# Fitting a nanobody to a putative lipoprotein

The surface this nanobody covers is made of a helix, a loop and the edge of a strand. It belongs to the target, a putative lipoprotein from Enterobacteriaceae. All structures and outcomes here are computed rather than measured.

Target sequence: MPFLQHSVVANQLTLLKYNAGLADPQIQAKGDTLYVTGEQVKYRDSREGIIRANRIVMNDLPDGIKTIRITGKSP

Starting nanobody: QVQLVETGGGLVQAGGSLRLSCAASGNDFRFLDMGWYRQAPGKQRELVAAITSKGKTKYADSVQGRFTISRDNAKNAVYLQMNSLTPEDTAVYFCNAERARLDYDDDQSEYWGQGTQVTVSS

The two are predicted to dock like this:
Amino acid sequence: MPFLQHSVVANQLTLLKYNAGLADPQIQAKGDTLYVTGEQVKYRDSREGIIRANRIVMNDLPDGIKTIRITGKSP
Amino acid sequence: QVQLVETGGGLVQAGGSLRLSCAASGNDFRFLDMGWYRQAPGKQRELVAAITSKGKTKYADSVQGRFTISRDNAKNAVYLQMNSLTPEDTAVYFCNAERARLDYDDDQSEYWGQGTQVTVSS
């Protein structure tokens, strides 16, 4: 179990960086909310990064998550 | 947006079998947690069976061992195989879909079909 969780999260972090354009991305679950954090460094319109990040985490979403919150907007 | 259409309901003799199908629109089906609910006249709607996007299933005690929920992501469909039916299974059966809400836009996260009637005669 922990071994499989590490590979899932590692793959998601790689995709968040290179596909969704998040610098130093992190994923945390608190209650029924999944938080995806990281500075947007690829897309001027942060909407594209948010949509991509959502699809990345939706592909392997922990059971019980009802809300996804993504804070990867450009400074 | 997801639209759900149930098929396969009808009249069947006690002891018989039916297979319900629920077709989902859209290309986000793989993210949906799917379920079947039923409502008999004068009763509250109750969960019959559920299957998560990852394939984990659960069943109401009253149907455990007789009903099987399954999904086919290639066909955007969820199924309920109902065996050993009794008159107590008579109800309208509803397909349900649910996904996590993205906290960015206010899209709908839960969807219901219109229902299909199952009638089990003695």

Numbering runs sequentially along each chain, with no antibody scheme. Initially, the nanobody's first binding loop, CDR1, meets the target helix at Arg55, Met58 and Asn59. CDR2 reaches target Leu61, and CDR3 runs alongside the strand. Each candidate is built on the baseline, the best design so far.

## The strand edge and its neighbours

Would A100G with R101M be expected to raise or lower binding? Lower it, most likely. Binder Ala100 rests against target Ile65, Lys66 and Ile68, while binder Arg101 pairs its backbone with the latter two. The candidate cannot be placed reliably, and either replacement could be responsible.

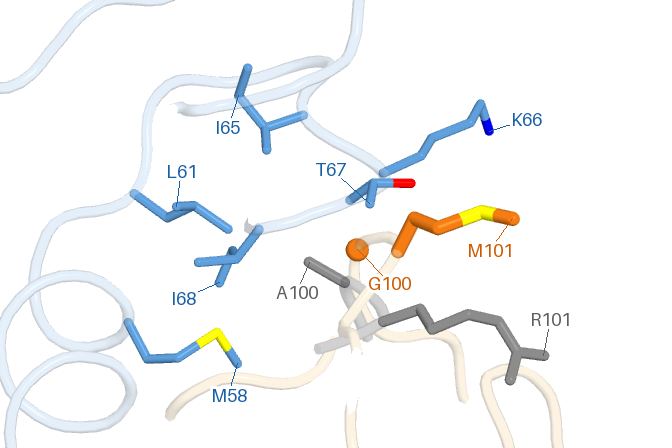
A100G and R101M overlaid on the baseline near target Ile65, Lys66 and Ile68, with old side chains gray, new ones orange and target residues blue. These views use one predicted model apiece and draw its polar contacts as dashes; the text counts only contacts that most of the models share.

Does R30L with K54R give the target a stronger partner? No, a weaker one is predicted. Binder Arg30 and Lys54 hydrogen-bond to target Asn59 and the Leu61 backbone, respectively. Leucine's side chain cannot make such a bond, though the candidate's position is too uncertain to confirm a cause.

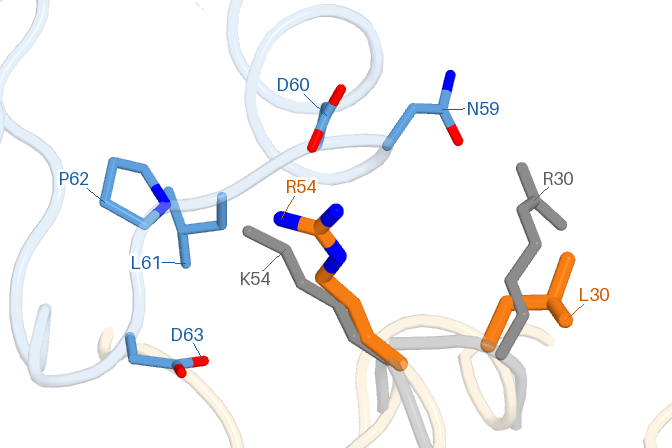
R30L and K54R overlaid on the baseline near target Asn59 and Leu61.

What would you expect from K54N alone? Weaker binding is predicted. No dependable arrangement emerges; in this setting, asparagine may be too short to reach the target's Leu61 backbone as lysine does.

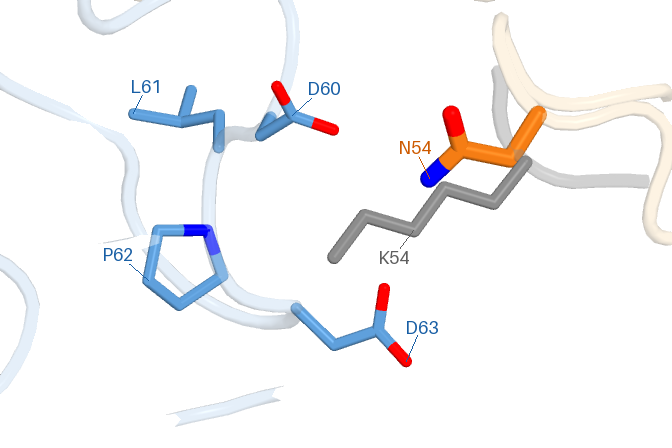
K54N beside target Asp60, Leu61 and Asp63.

Will R30K with F31A let the binder engage more strongly? No, less strongly, by prediction, and its placement is unclear. Alanine removes the ring lying against target Met58 and Asn59, a plausible cost, but lysine might also disturb the hydrogen bond to Asn59.

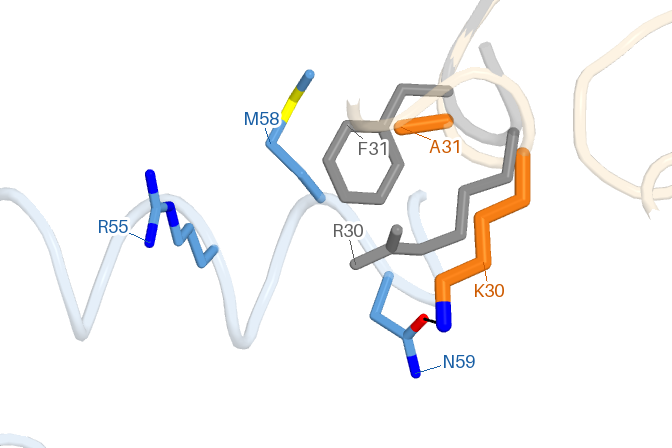
R30K and F31A beside target Arg55, Met58 and Asn59.

Does the A100Y candidate hold on as well as the baseline? No, it is modelled to hold less well, with no settled position. The space alanine occupies against target Ile65, Lys66 and Ile68 probably cannot take a ring.

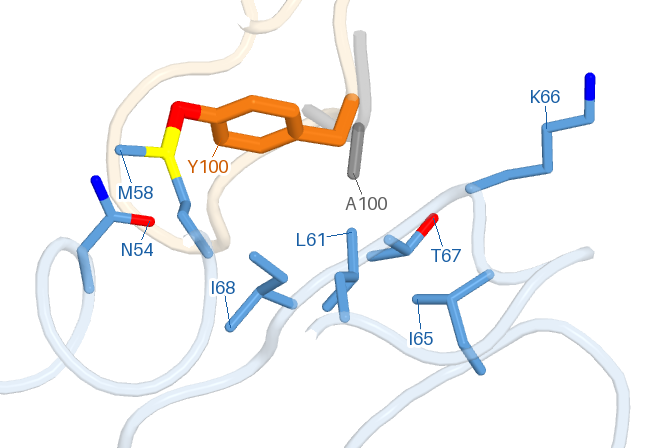
A100Y among target Ile65, Lys66 and Ile68.

## CDR2 and CDR3

Is S53K with L102M worse at binding? No, it is predicted to be better, and becomes the baseline. Binder Lys53 leans on target Leu61, where serine had no lasting contact. Flexible Met102 keeps target Asn54 and Ile68 while trading Ile50 and Ile70 for Met58. Binder Thr52 also gains a hydrogen bond to target Asp63. Either replacement may supply the benefit.

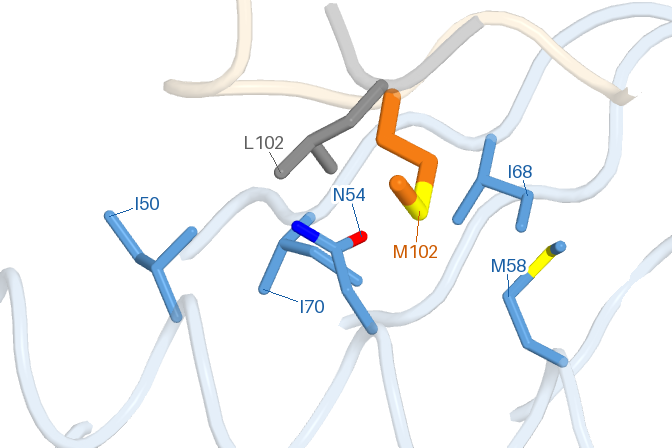
L102M among target Ile50, Asn54, Met58 and Ile68.

Would K54N with D103E be expected to raise or lower binding? Raise it, most likely, so both are kept. Binder position 54 exchanges a salt bridge with target Asp60 for hydrogen bonds to Asp63 and the Leu61 backbone. Binder Glu103 retains the backbone pairing with target Ile68 and the salt bridge to Arg69. Since K54N alone fared worse earlier, either its new surroundings suit it or D103E outweighs its cost.

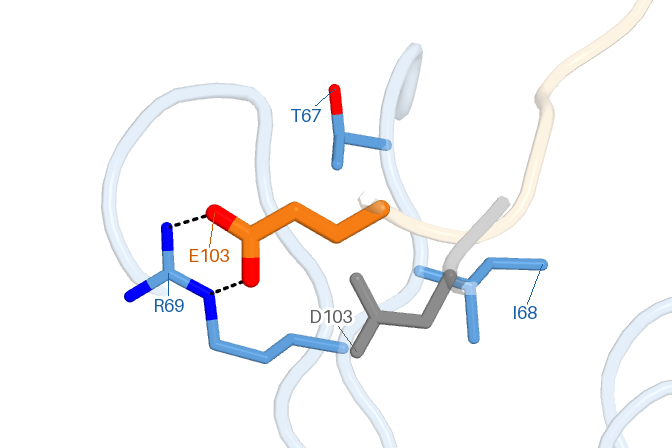
D103E near target Thr67, Ile68 and Arg69, with the previous binder overlaid on the new pose.

Does S109V give the target a stronger partner? Yes, a far stronger one in the prediction, and it is carried forward. Neither side chain touches the target consistently, so direct contacts do not explain this. Elsewhere, binder Lys53 gains a salt bridge to target Asp63, while binder Glu98 loses one to target Lys66. Valine may influence the shape of CDR3.

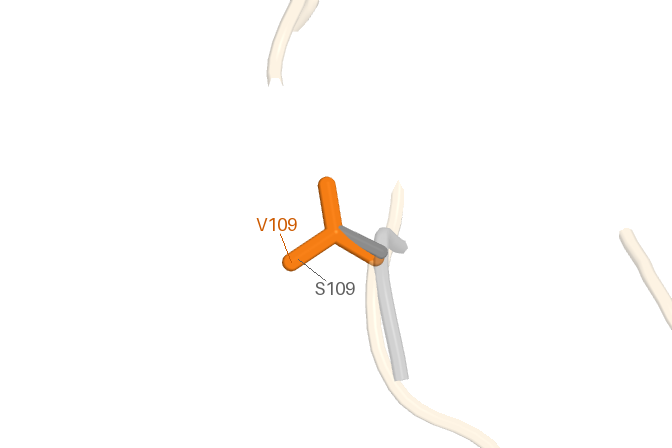
S109V, with no target residue close enough to show.

What would you expect from A100K with E103D? Much weaker binding is predicted, with no reliable fit. Lysine puts bulk and positive charge beside target Lys66. Shortening binder Glu103 may also disturb its present contacts with target Ile50 and Ile70.

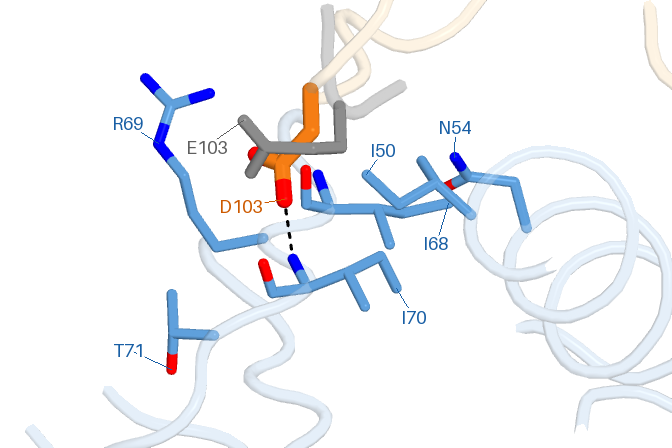
E103D beside target Ile50, Arg69 and Ile70.

## Around the target's Met58 and Asp63

Will D28S with A100T let the binder engage more strongly? No, weaker engagement is predicted. Threonine touches more of the target and hydrogen-bonds to its Ile65 backbone, but serine forfeits the salt bridge to target Arg55. Binder Lys53 also loses target Leu61 and Asp63, so local gains can come with losses elsewhere.

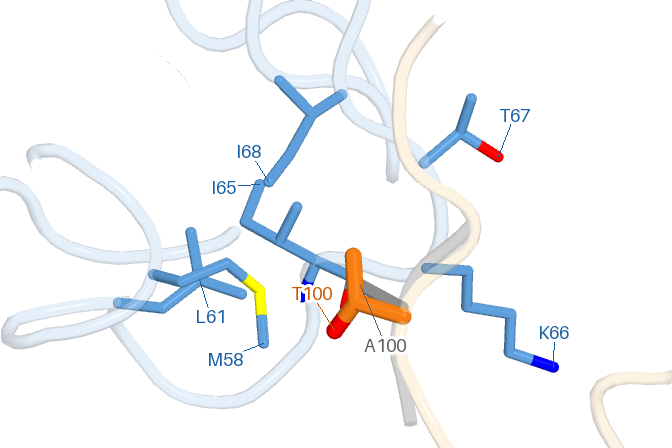
A100T among target Leu61, Ile65, Lys66 and Ile68.

Does F31W with T57I hold on as well as before? Yes, and even better by prediction, so both join the baseline. Tryptophan's larger ring system, which carries a hydrogen-bond donor, covers target Arg55 and Met58, and the residue bonds to Asn59. Binder Arg30 and Arg99 also settle against the helix. Binder position 57 has no steady contact either way, though an indirect contribution remains possible.

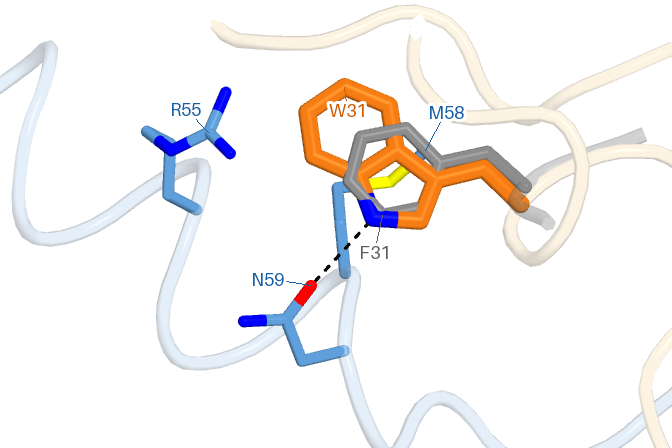
F31W beside target Arg55, Met58 and Asn59.

Is T52Q with K53R worse at binding? Yes, it is predicted to be worse. Glutamine only grazes target Asp63, losing threonine's hydrogen bond, and arginine swaps the Asp63 salt bridge for a bond to the target's Pro62 backbone. A new bridge from binder Lys56 to Asp63 apparently fails to compensate.

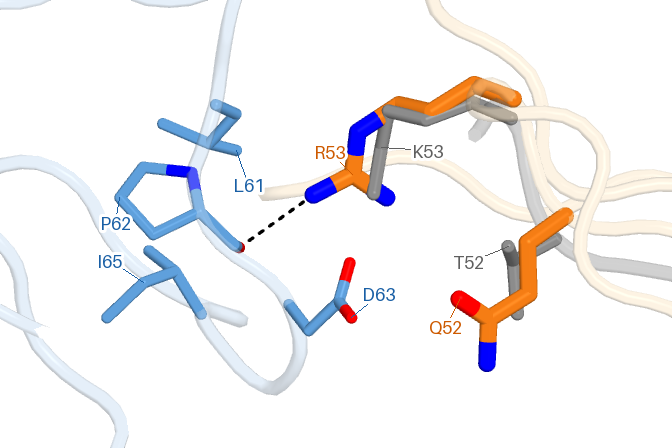
T52Q and K53R beside target Leu61, Pro62 and Asp63.

Is W31E predicted to raise or lower binding? Lower it sharply, most likely. Glutamate might seem suited to target Arg55, yet it forms no salt bridge and keeps only Met58. Binder Arg30, Arg99 and Ala100 lose their helix contacts too, suggesting that the ring supports the surrounding patch.

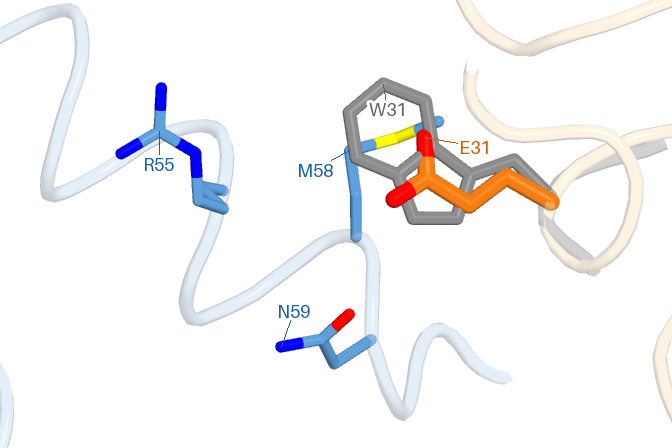
W31E beside target Arg55, Met58 and Asn59.

Does A100K alone give the target a stronger partner? No, a far weaker one is predicted, with no clear placement. Alanine nestles against target Met58 and Lys66, where a long, positive side chain probably meets crowding and repulsion.

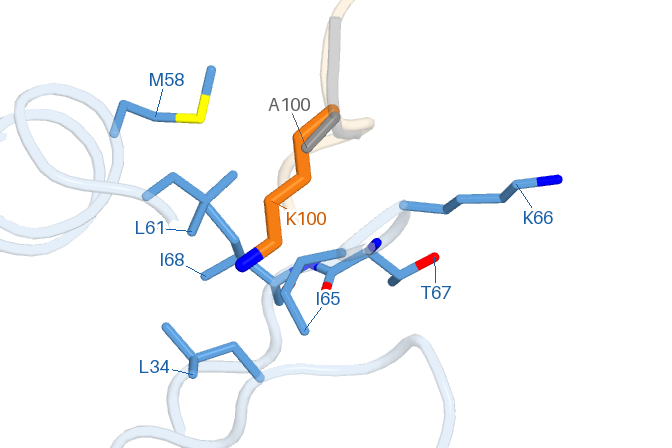
A100K overlaid on the baseline near target Met58, Lys66 and Ile68.

## The rim, loop and strand

What would you expect from D33L with Y104F? The modelled binding is weaker. Leucine removes a negative charge near target Asp63, which sounds helpful, and phenylalanine keeps tyrosine's contact with target Ile50. These contacts leave the decline unexplained.

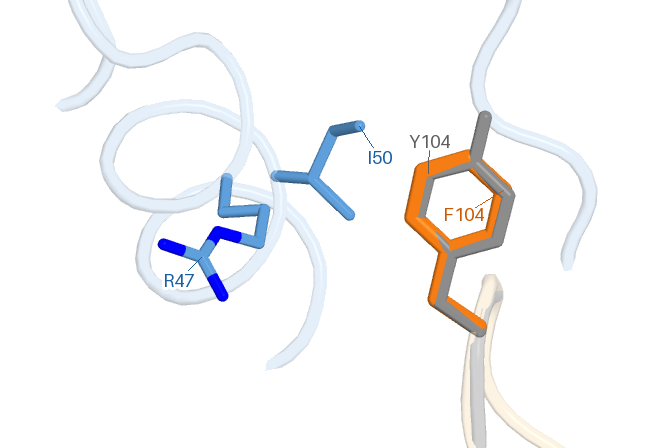
Y104F beside target Arg47 and Ile50.

Will Q108P let the binder engage more strongly? No, about as strongly in the prediction, so the baseline stays. Neither residue makes lasting contact with the target.

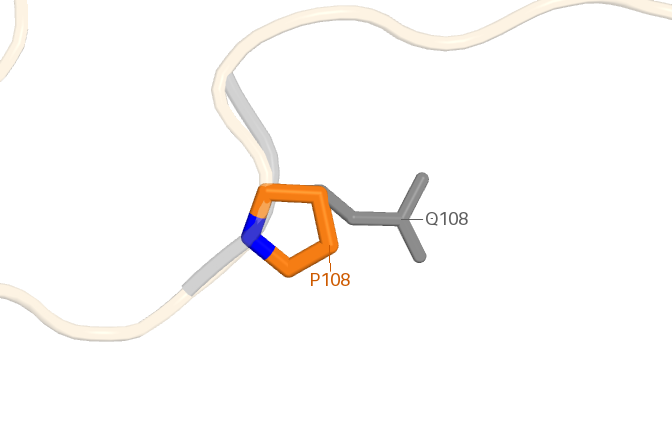
Q108P, with no target residue near enough to draw.

Does T52N with K53I hold on as well as before? No, it is expected to hold far less well. Asparagine still hydrogen-bonds to target Asp63 but sits less snugly. Isoleucine cannot form lysine's salt bridge and only brushes target Met58 and Leu61. Together they appear to loosen CDR2's hold.

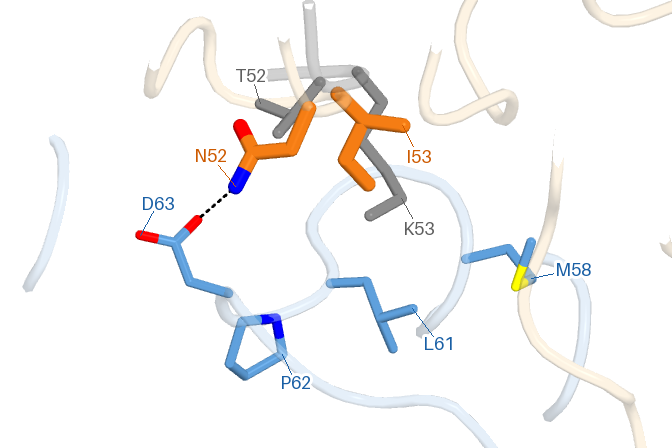
T52N and K53I near target Met58, Leu61 and Asp63.

Is R30Y with R101L worse at binding? Yes, according to the prediction. Tyrosine adds a hydrogen bond to target Asn59, and leucine preserves the backbone pairing with target Lys66 and Ile68. Two positive charges disappear, but the contacts reveal no clear cause.

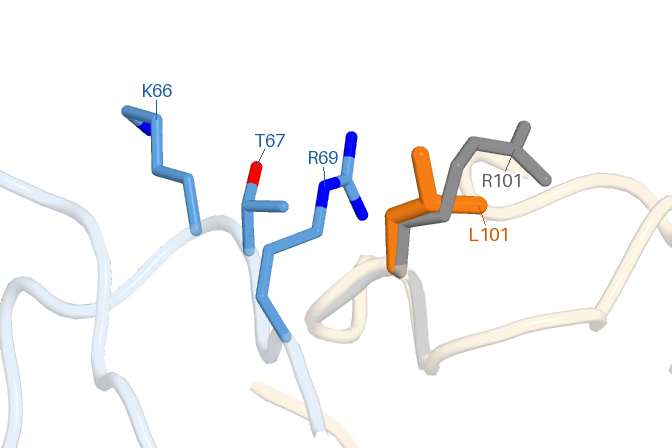
R101L beside target Lys66, Thr67 and Arg69.

Would T52P with R101E be expected to raise or lower binding? Lower it greatly, most likely, and no trustworthy arrangement emerges. Proline cannot donate threonine's hydrogen bond to target Asp63, while glutamate reverses the charge at a position paired with target Lys66 and Ile68. Either could be disruptive.

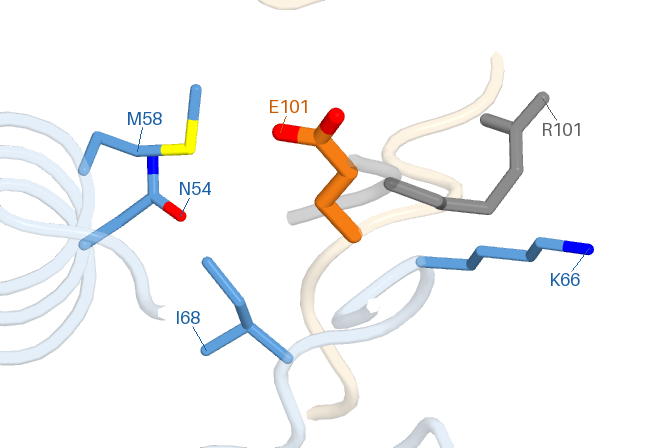
R101E near target Met58, Lys66 and Ile68.

## The whole interface

The best design carries F31W, S53K, K54N, T57I, L102M, D103E and S109V. It is predicted to bind far better than the starting nanobody, with a confidently modelled interface.

Final sequence: QVQLVETGGGLVQAGGSLRLSCAASGNDFRWLDMGWYRQAPGKQRELVAAITKNGKIKYADSVQGRFTISRDNAKNAVYLQMNSLTPEDTAVYFCNAERARMEYDDDQVEYWGQGTQVTVSS

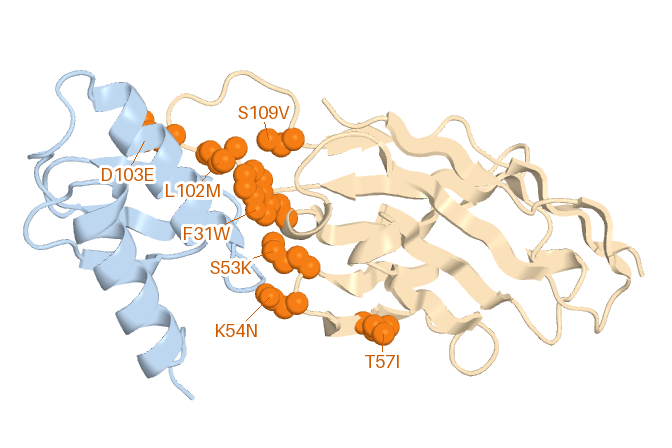
The final complex, with the target pale blue, the binder pale orange and side chains that differ from the start as orange spheres.

Against the target helix, the predictions favor a large aromatic side chain at binder position 31, with acidic Asp28 facing target Arg55. Around target Asp63, they favor compact hydrogen-bonding residues at binder positions 52 and 54, flanking a lysine at 53.

Along the strand, they favor backbone pairing through binder Arg101 and Glu103, with small Ala100 and flexible, hydrophobic Met102 alongside. Valine at binder position 109 is strongly favored despite having no steady target contact.

The clearest things to avoid are bulky or positive residues at binder position 100 and glutamate at 31. Most other preferences come from paired replacements, so they support combinations more firmly than individual residues.